# Fitting a nanobody to an ArsR-type helix-turn-helix protein

The starting design was a nanobody for which modelling found no reliable way of sitting on its target, an HTH arsR-type domain-containing protein.

Target sequence: MVGTNARVAELAASLKLLGDPTRLTLLSYLKQKELCVCELVDALNVSQPAISQHLKKLRLAGIVQERKQGTWVYYSLNQQLPDYVSVILKALPDQQLPSCDNPNCCK

Starting nanobody: EVQLVESGGGLVQTGDSLRLSCAASGSTSFFLVMAWFRQAPGKQRELVARVLLGVNAQYADFAKVRFTISRDTAKQTVYLQMSSLRPEDTAVYYCAVLYDLDEYWGQGTQVTVSS

A model of the two together, with the target as the first chain:
Amino acid sequence: MVGTNARVAELAASLKLLGDPTRLTLLSYLKQKELCVCELVDALNVSQPAISQHLKKLRLAGIVQERKQGTWVYYSLNQQLPDYVSVILKALPDQQLPSCDNPNCCK
Amino acid sequence: EVQLVESGGGLVQTGDSLRLSCAASGSTSFFLVMAWFRQAPGKQRELVARVLLGVNAQYADFAKVRFTISRDTAKQTVYLQMSSLRPEDTAVYYCAVLYDLDEYWGQGTQVTVSS
Repeated sequence: MVGTNARVAELAASLKLLGDPTRLTLLSYLKQKELCVCELVDALNVSQPAISQHLKKLRLAGIVQERKQGTWVYYSLNQQLPDYVSVILKALPDQQLPSCDNPNCCK
Repeated sequence: EVQLVESGGGLVQTGDSLRLSCAASGSTSFFLVMAWFRQAPGKQRELVARVLLGVNAQYADFAKVRFTISRDTAKQTVYLQMSSLRPEDTAVYYCAVLYDLDEYWGQGTQVTVSS
């Protein structure tokens, strides 16, 4: 069947993006505060390349936004998210915000 | 395998309009995101506009008034209507899509705006 319900397919693709434990964990932190990449690496204990790959997908999809300041890159939630995304984020638990002990970490 | 072909770039004068097109091929599935980015010489690639799943188009601040993104889902094509072009809009414009969680980028189309 050509021209399947495009809205159902769109929603399915979005849910597939969000259906990753690492990406949901990133979002549970970012819903509370803007954080830099090193803070997220420290909080999730996942390699920086892996964190960056997840953030890149979320950024392209418009769920997070990037802000560069000097040598640091910060991420935050986009201010205008689809309602279904907002509902999913509200279902996530709050996280203990990271305290990056690395002296080279953004502060 | 997704392939993206941008077209519609060129040399225009300040105040002119251009319409960029990006046709996606090699997939029968829906794209979650279709977007336009641009990169001027010596600058970082920056978002121009994106259109998301059933949601309002999102624009960079410089584009909100002068540019309009739209999509034709049946043709799997995204458009960027650019009006009131300025020399600062001179850049290579890239189409990007997110399909099955992977990013795909076109080769880019040059837009040059002369004074």

All structures and outcomes here were computed, not measured. Residues are numbered sequentially along each chain, not by an antibody scheme, and all mutations are in the binder.

## Step 1

L32→T in CDR1, R50→K in CDR2, and V97→I and D100→Y in CDR3 came first, at positions with no defined contacts. The resulting binder was predicted to grip less firmly than the start. It too lacked a reliable pose, so contacts offered no explanation.

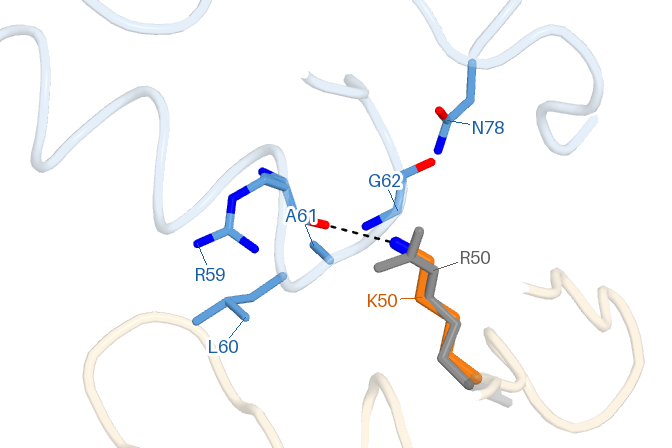
R50→K near target R59, L60 and G62, with the old side chain gray, the new one orange and target residues blue. Here and below, any dashes link polar atoms that lie close in one sampled model; the text follows the consensus of the predictions, so the two can differ.

## Step 2

F30→I, R50→D, D100→E and D102→E, spanning all three loops, were also made on the unplaced start. They were expected to weaken binding. The placement stayed uncertain, and the start was kept.

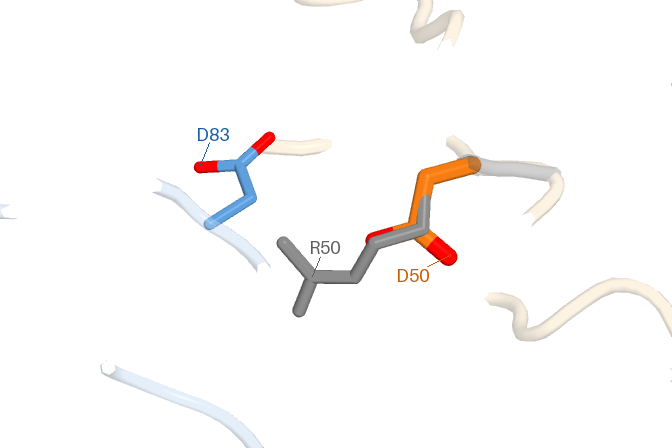
R50→D and target D83, with the old binder laid onto the new pose.

## Step 3

F30→G and L32→I altered two CDR1 residues that had no established partners. This variant seemed, in the model, to bind more strongly and became the best design so far.

A credible pose appeared. I32 lay against the target's helical A13, S14 and L17, while G30 grazed A9, E10 and A13. Removing a bulky ring may have let the loop approach the helix, or isoleucine may have fitted it better; the mutations were not separated.

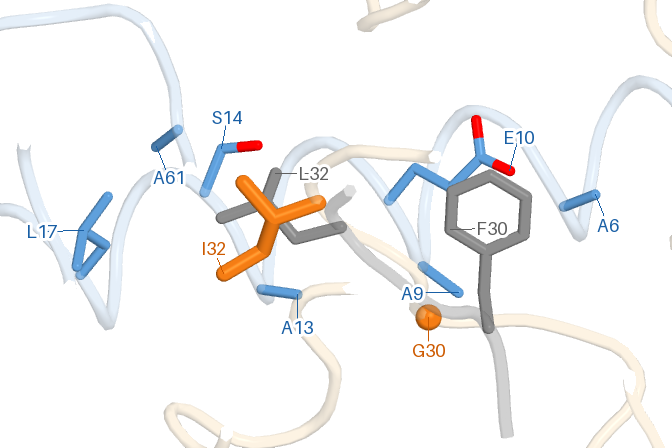
L32→I and F30→G beside target A9, E10, A13, S14 and L17.

## Step 4

L53→A and G54→F in CDR2 accompanied D100→N. L53 had rested on the target's R7, E10 and L11, G54 had brushed its P82, and D100 its K16. The prediction placed the variant about level with the best design so far, and it was not kept.

F54 reached the target's R7, L11 and Y84, while A53 only skimmed E10 and P82, and N100 had no steady partner. The ring may simply have taken over the leucine's role.

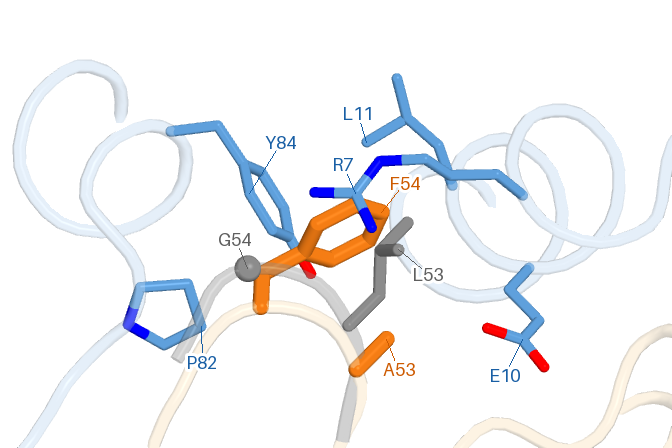
L53→A and G54→F among target R7, E10, L11, P82 and Y84.

## Step 5

D100→N alone removed a charge in light contact with the target's K16. The binder was predicted to grip about as firmly as before, and D100 stayed. Asparagine lost the contact, which apparently contributed little at this stage.

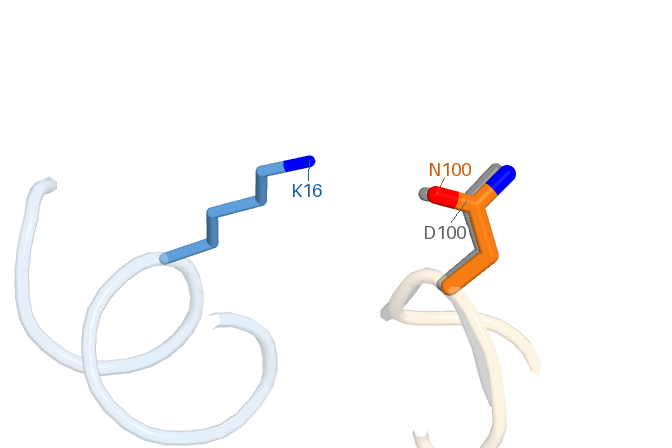
D100→N near target K16.

## Step 6

L53→A and G54→F returned, with A57→P in CDR2 and L98→M in CDR3. L53 had covered the target's R7, E10 and L11, G54 had grazed P82, and L98 had met L17, L60 and A61; binder A57 had no lasting contact. The set was expected to improve binding and was carried forward.

F54 again lay on the target's R7, L11 and Y84, with A53 on E10. M98 met target K57 and L60, P57 skimmed Q80, and binder Q58 gained a hydrogen bond to target N78. Given step 4, the gain plausibly involved proline stiffening the loop or methionine adapting to the helix.

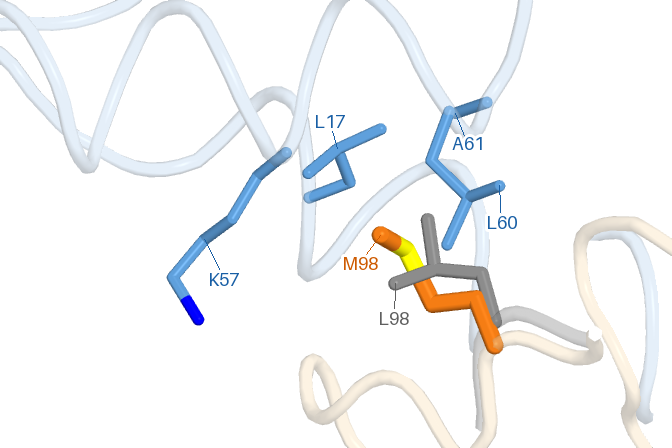
L98→M beside target L17, K57, L60 and A61.

## Step 7

I32→F, F54→S, M98→Q and L101→G changed hydrophobic residues in every loop. I32 had contacted the target's A13, S14, L17 and A61; F54 its R7, L11 and Y84; M98 its K57 and L60; and L101 its K16, L17 and K57. Modelled binding was far weaker than for the best design so far.

No reliable pose remained. Crowding at position 32 and lost hydrophobic surface elsewhere could both have contributed.

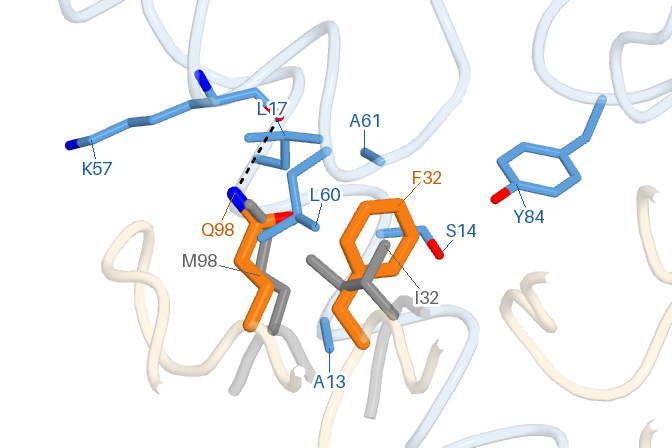
I32→F and M98→Q near target A13, S14, L17, K57, L60 and A61.

## Step 8

G30→S, A53→K, F54→L and L101→I came together. G30 had skimmed the target's A9, E10 and A13, A53 had met E10, F54 had covered R7, L11 and Y84, and L101 had leaned on K16 and L17. The prediction put this variant below the best design so far.

I101 kept the leucine's contacts and K53 made a backbone hydrogen bond to target E10, but L54 no longer reached target L11. Salt bridges from binder R71 to target E10 and binder E103 to target K56 disappeared, perhaps outweighing new contacts elsewhere.

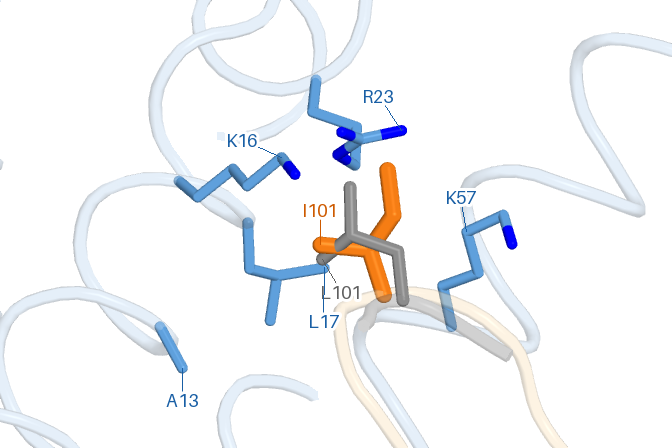
L101→I beside target K16, L17 and K57.

## Step 9

G30→S was paired with V33→Q in CDR1. G30 had lightly touched the target's A9, E10 and A13, and V33 had sat against its L60 and A61. The binder was predicted to grip far less firmly.

Its placement became uncertain. Since a pose survived with S30 in step 8, the likelier cause was a longer, polar glutamine on a hydrophobic patch.

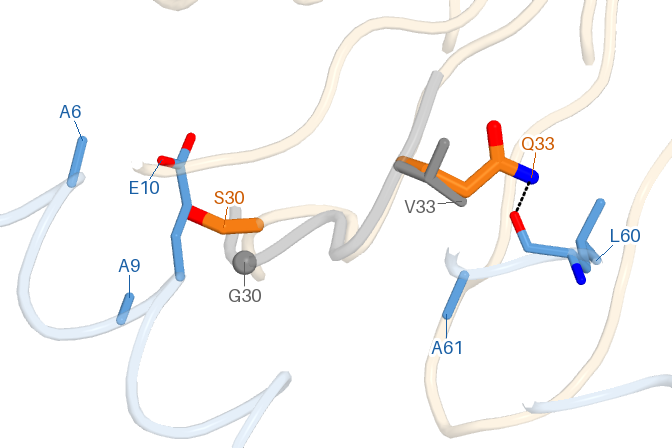
V33→Q and G30→S near target A9, E10, L60 and A61.

## Step 10

Q58→Y replaced a CDR2 residue that hydrogen-bonded to the target's N78 and the backbone of its Q80. This was expected to weaken binding.

Tyrosine only brushed Q80, and binder R50 lost its bond to the backbone of target R59. This target loop seems to suit an amide that can both donate and accept hydrogen bonds.

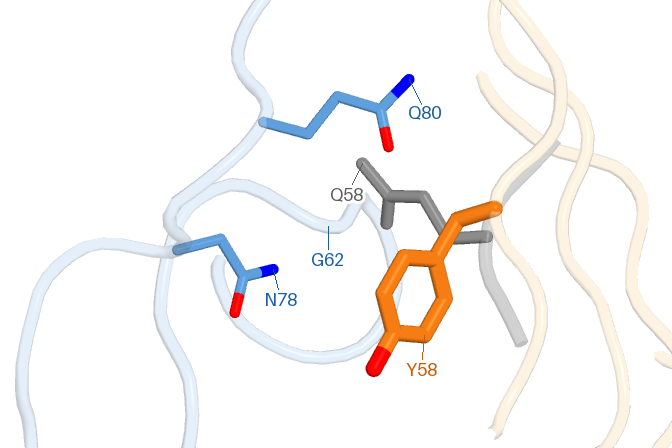
Q58→Y beside target G62, N78 and Q80.

## Step 11

S29→L and L52→I were combined with the reversions F54→G and M98→L. S29 had grazed the target's A9, L52 had met A61, F54 had covered R7, L11 and Y84, and M98 had touched K57 and L60. The variant appeared, by prediction, to bind less strongly.

L29 reached the target's A6 and A9, I52 its G62, and L98 its L60 and A61. G54 only skimmed target R7 and P82. With position 53 already alanine, neither residue offered a large side chain there, a possible cause.

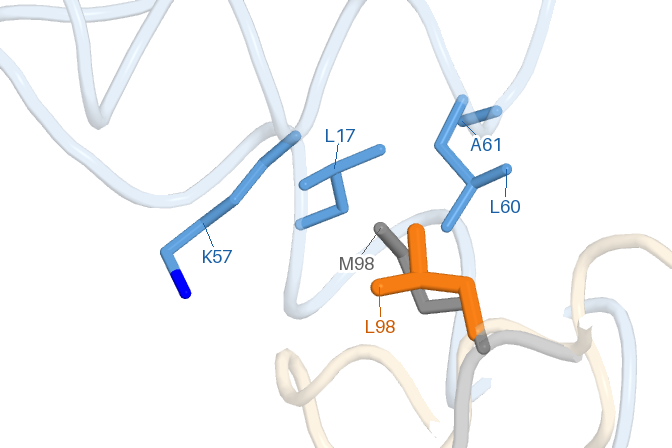
M98→L near target K57, L60 and A61.

## Step 12

S29→N, G30→W, V33→S and L101→Q were tried next. S29 and G30 had skirted the target helix around A9, V33 had rested on L60 and A61, and L101 on K16 and L17. The prediction fell far below the best design so far.

The pose was no longer dependable. Tryptophan may have crowded the helix while serine and glutamine weakened hydrophobic contacts.

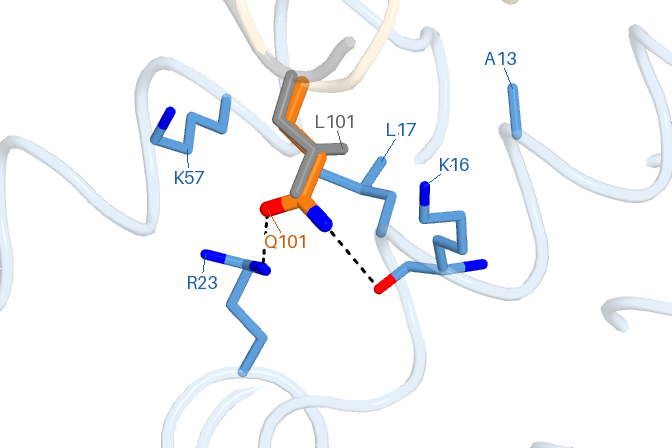
L101→Q near target K16, L17 and K57.

## Step 13

R50→S shortened a residue that hydrogen-bonded to the backbone of the target's R59 and lay against its G62. The binder was predicted to grip far less firmly.

This mutation alone left it without a reliable pose. Arginine's reach and hydrogen-bond donors probably anchored it at the end of the target helix.

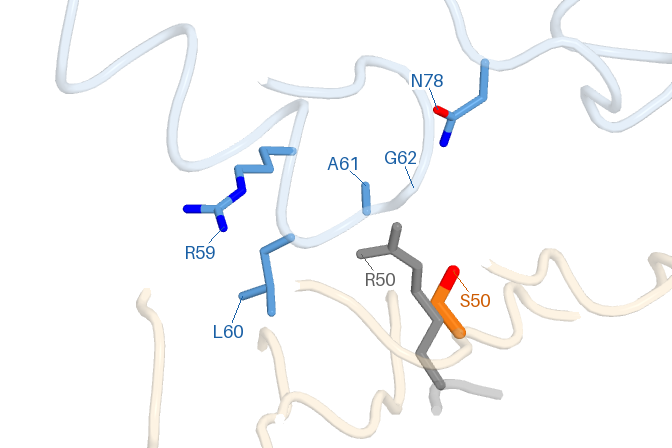
R50→S near target R59, L60 and G62.

## Step 14

L101→D put a charge where leucine had leaned on the target's K16 and L17, with a backbone hydrogen bond to K57. It was expected to weaken binding.

D101 kept that bond and formed salt bridges with target R23 and K57, but left K16 and L17. Charge pairs must repay the cost of shedding water, and these apparently could not replace the hydrophobic contact.

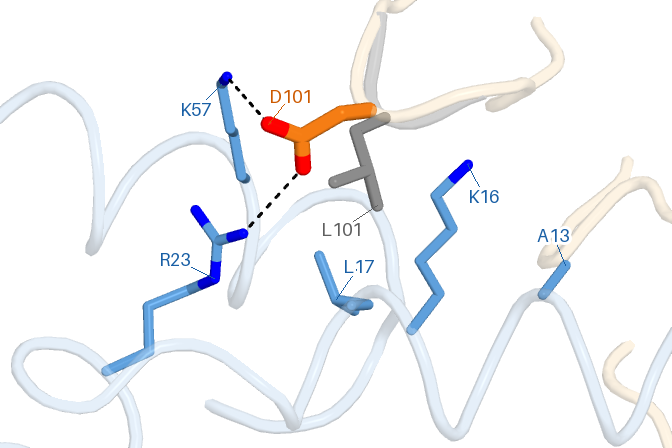
L101→D among target K16, L17, R23 and K57.

## Step 15

F31→L in CDR1 joined F54→E and D102→G. F31 had brushed the target's E10, F54 had covered R7, L11 and Y84, and D102 had grazed K57. The variant seemed to bind about as strongly in the model and was not adopted.

E54 retained only target Y84, and G102 had no steady partner. However, L31 settled against target E10 and binder D100 formed a salt bridge with target K16. These gains may have compensated, so the ring was not indispensable.

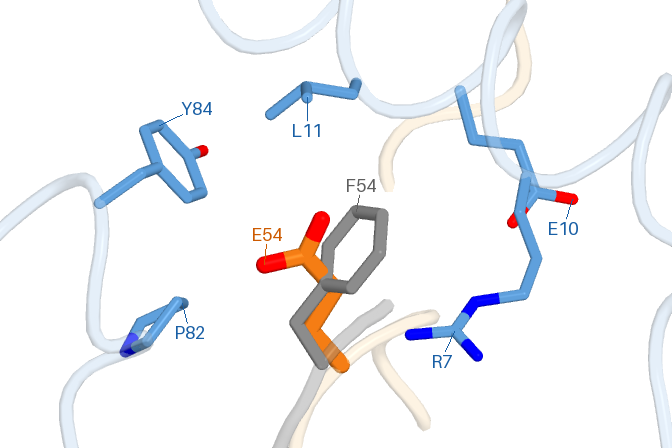
F54→E near target R7, L11 and Y84.

## Step 16

V55→G removed a CDR2 side chain lying against the target's Q80 and P82. The prediction placed it above the best design so far, and it was kept.

G55 merely skimmed P82, but bonds appeared elsewhere: binder A53's backbone to target R7, binder Q58 to target G62's backbone, and a salt bridge from binder D100 to target K16. Glycine's small size or flexibility probably let the loop seat better.

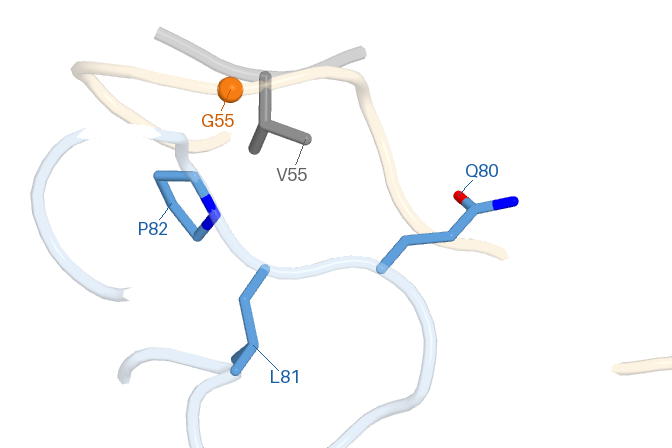
V55→G beside target Q80, L81 and P82.

## Step 17

F31→I, L52→P and Y99→R changed one residue in each loop. F31 had grazed the target's E10, L52 now rested on its P82, and Y99 had no stable contact. The binder was predicted to grip more firmly and was carried forward.

I31 still only grazed E10, and neither P52 nor R99 had a steady partner. Binder E103 regained contact with target L60, while binder R71 came near the like-charged target R7. These contacts do not readily explain the gain.

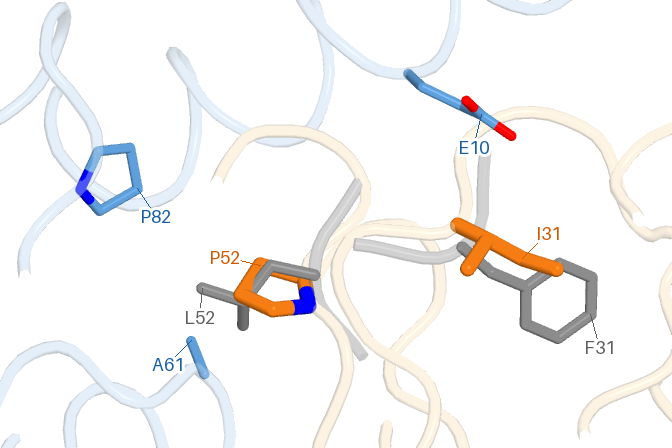
L52→P and F31→I near target E10, A61 and P82.

## Step 18

G55→K placed a long, charged side chain where glycine had skimmed the target's P82. It was expected to weaken binding greatly.

K55 lay along target Q80, L81 and P82 and hydrogen-bonded to L81's backbone, but binder Q58 lost its bond to target G62. As with valine, a side chain here may have held the loop out of position despite adding contacts.

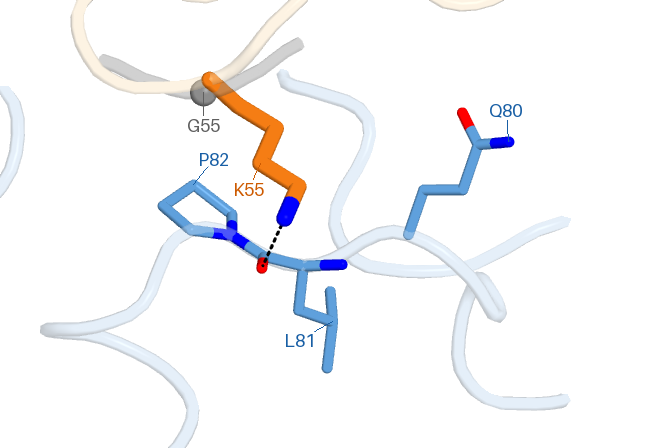
G55→K beside target Q80, L81 and P82.

## What the predictions favor

The best design overall came from step 17. It had a confidently modelled interface and was predicted to bind far better than the start.

Final nanobody: EVQLVESGGGLVQTGDSLRLSCAASGSTSGIIVMAWFRQAPGKQRELVARVPAFGNPQYADFAKVRFTISRDTAKQTVYLQMSSLRPEDTAVYYCAVMRDLDEYWGQGTQVTVSS

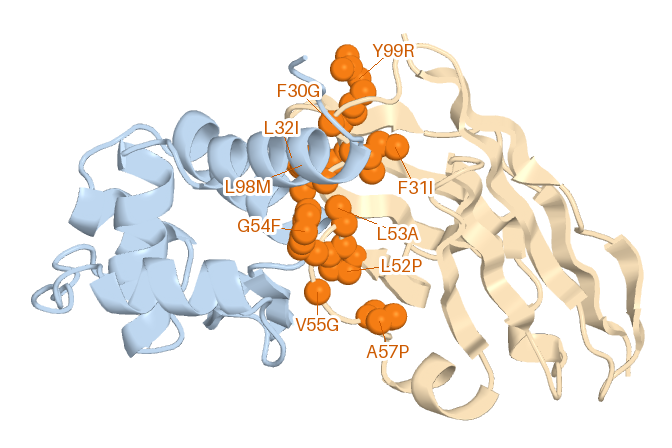
The final complex, with the target pale blue, the binder pale orange and side chains that differ from the start as orange spheres.

The predictions favor hydrophobic side chains against the target's helices: binder I32 and L101 at target L17, and binder V33, F37 and M98 around target L60. Binder F54 covered target R7, E10, L11 and Y84, though one combination tolerated its loss.

Polar anchors had the clearest single-mutation support. Binder position 50 favored arginine, bonded to the backbone of target R59 and L60, and position 58 favored glutamine, bonded to target G62, N78 and Q80. Binder R71, D100 and E103 paired with target E10, K16 and K56, respectively, although D100's charge appeared dispensable when tested early on.

The predictions also favor glycine at binder position 55 and, less certainly, at 30. They argue against shortening R50, putting tyrosine at 58, exchanging L101's hydrophobic contact for salt bridges and, on evidence from combined mutations, making position 33 polar.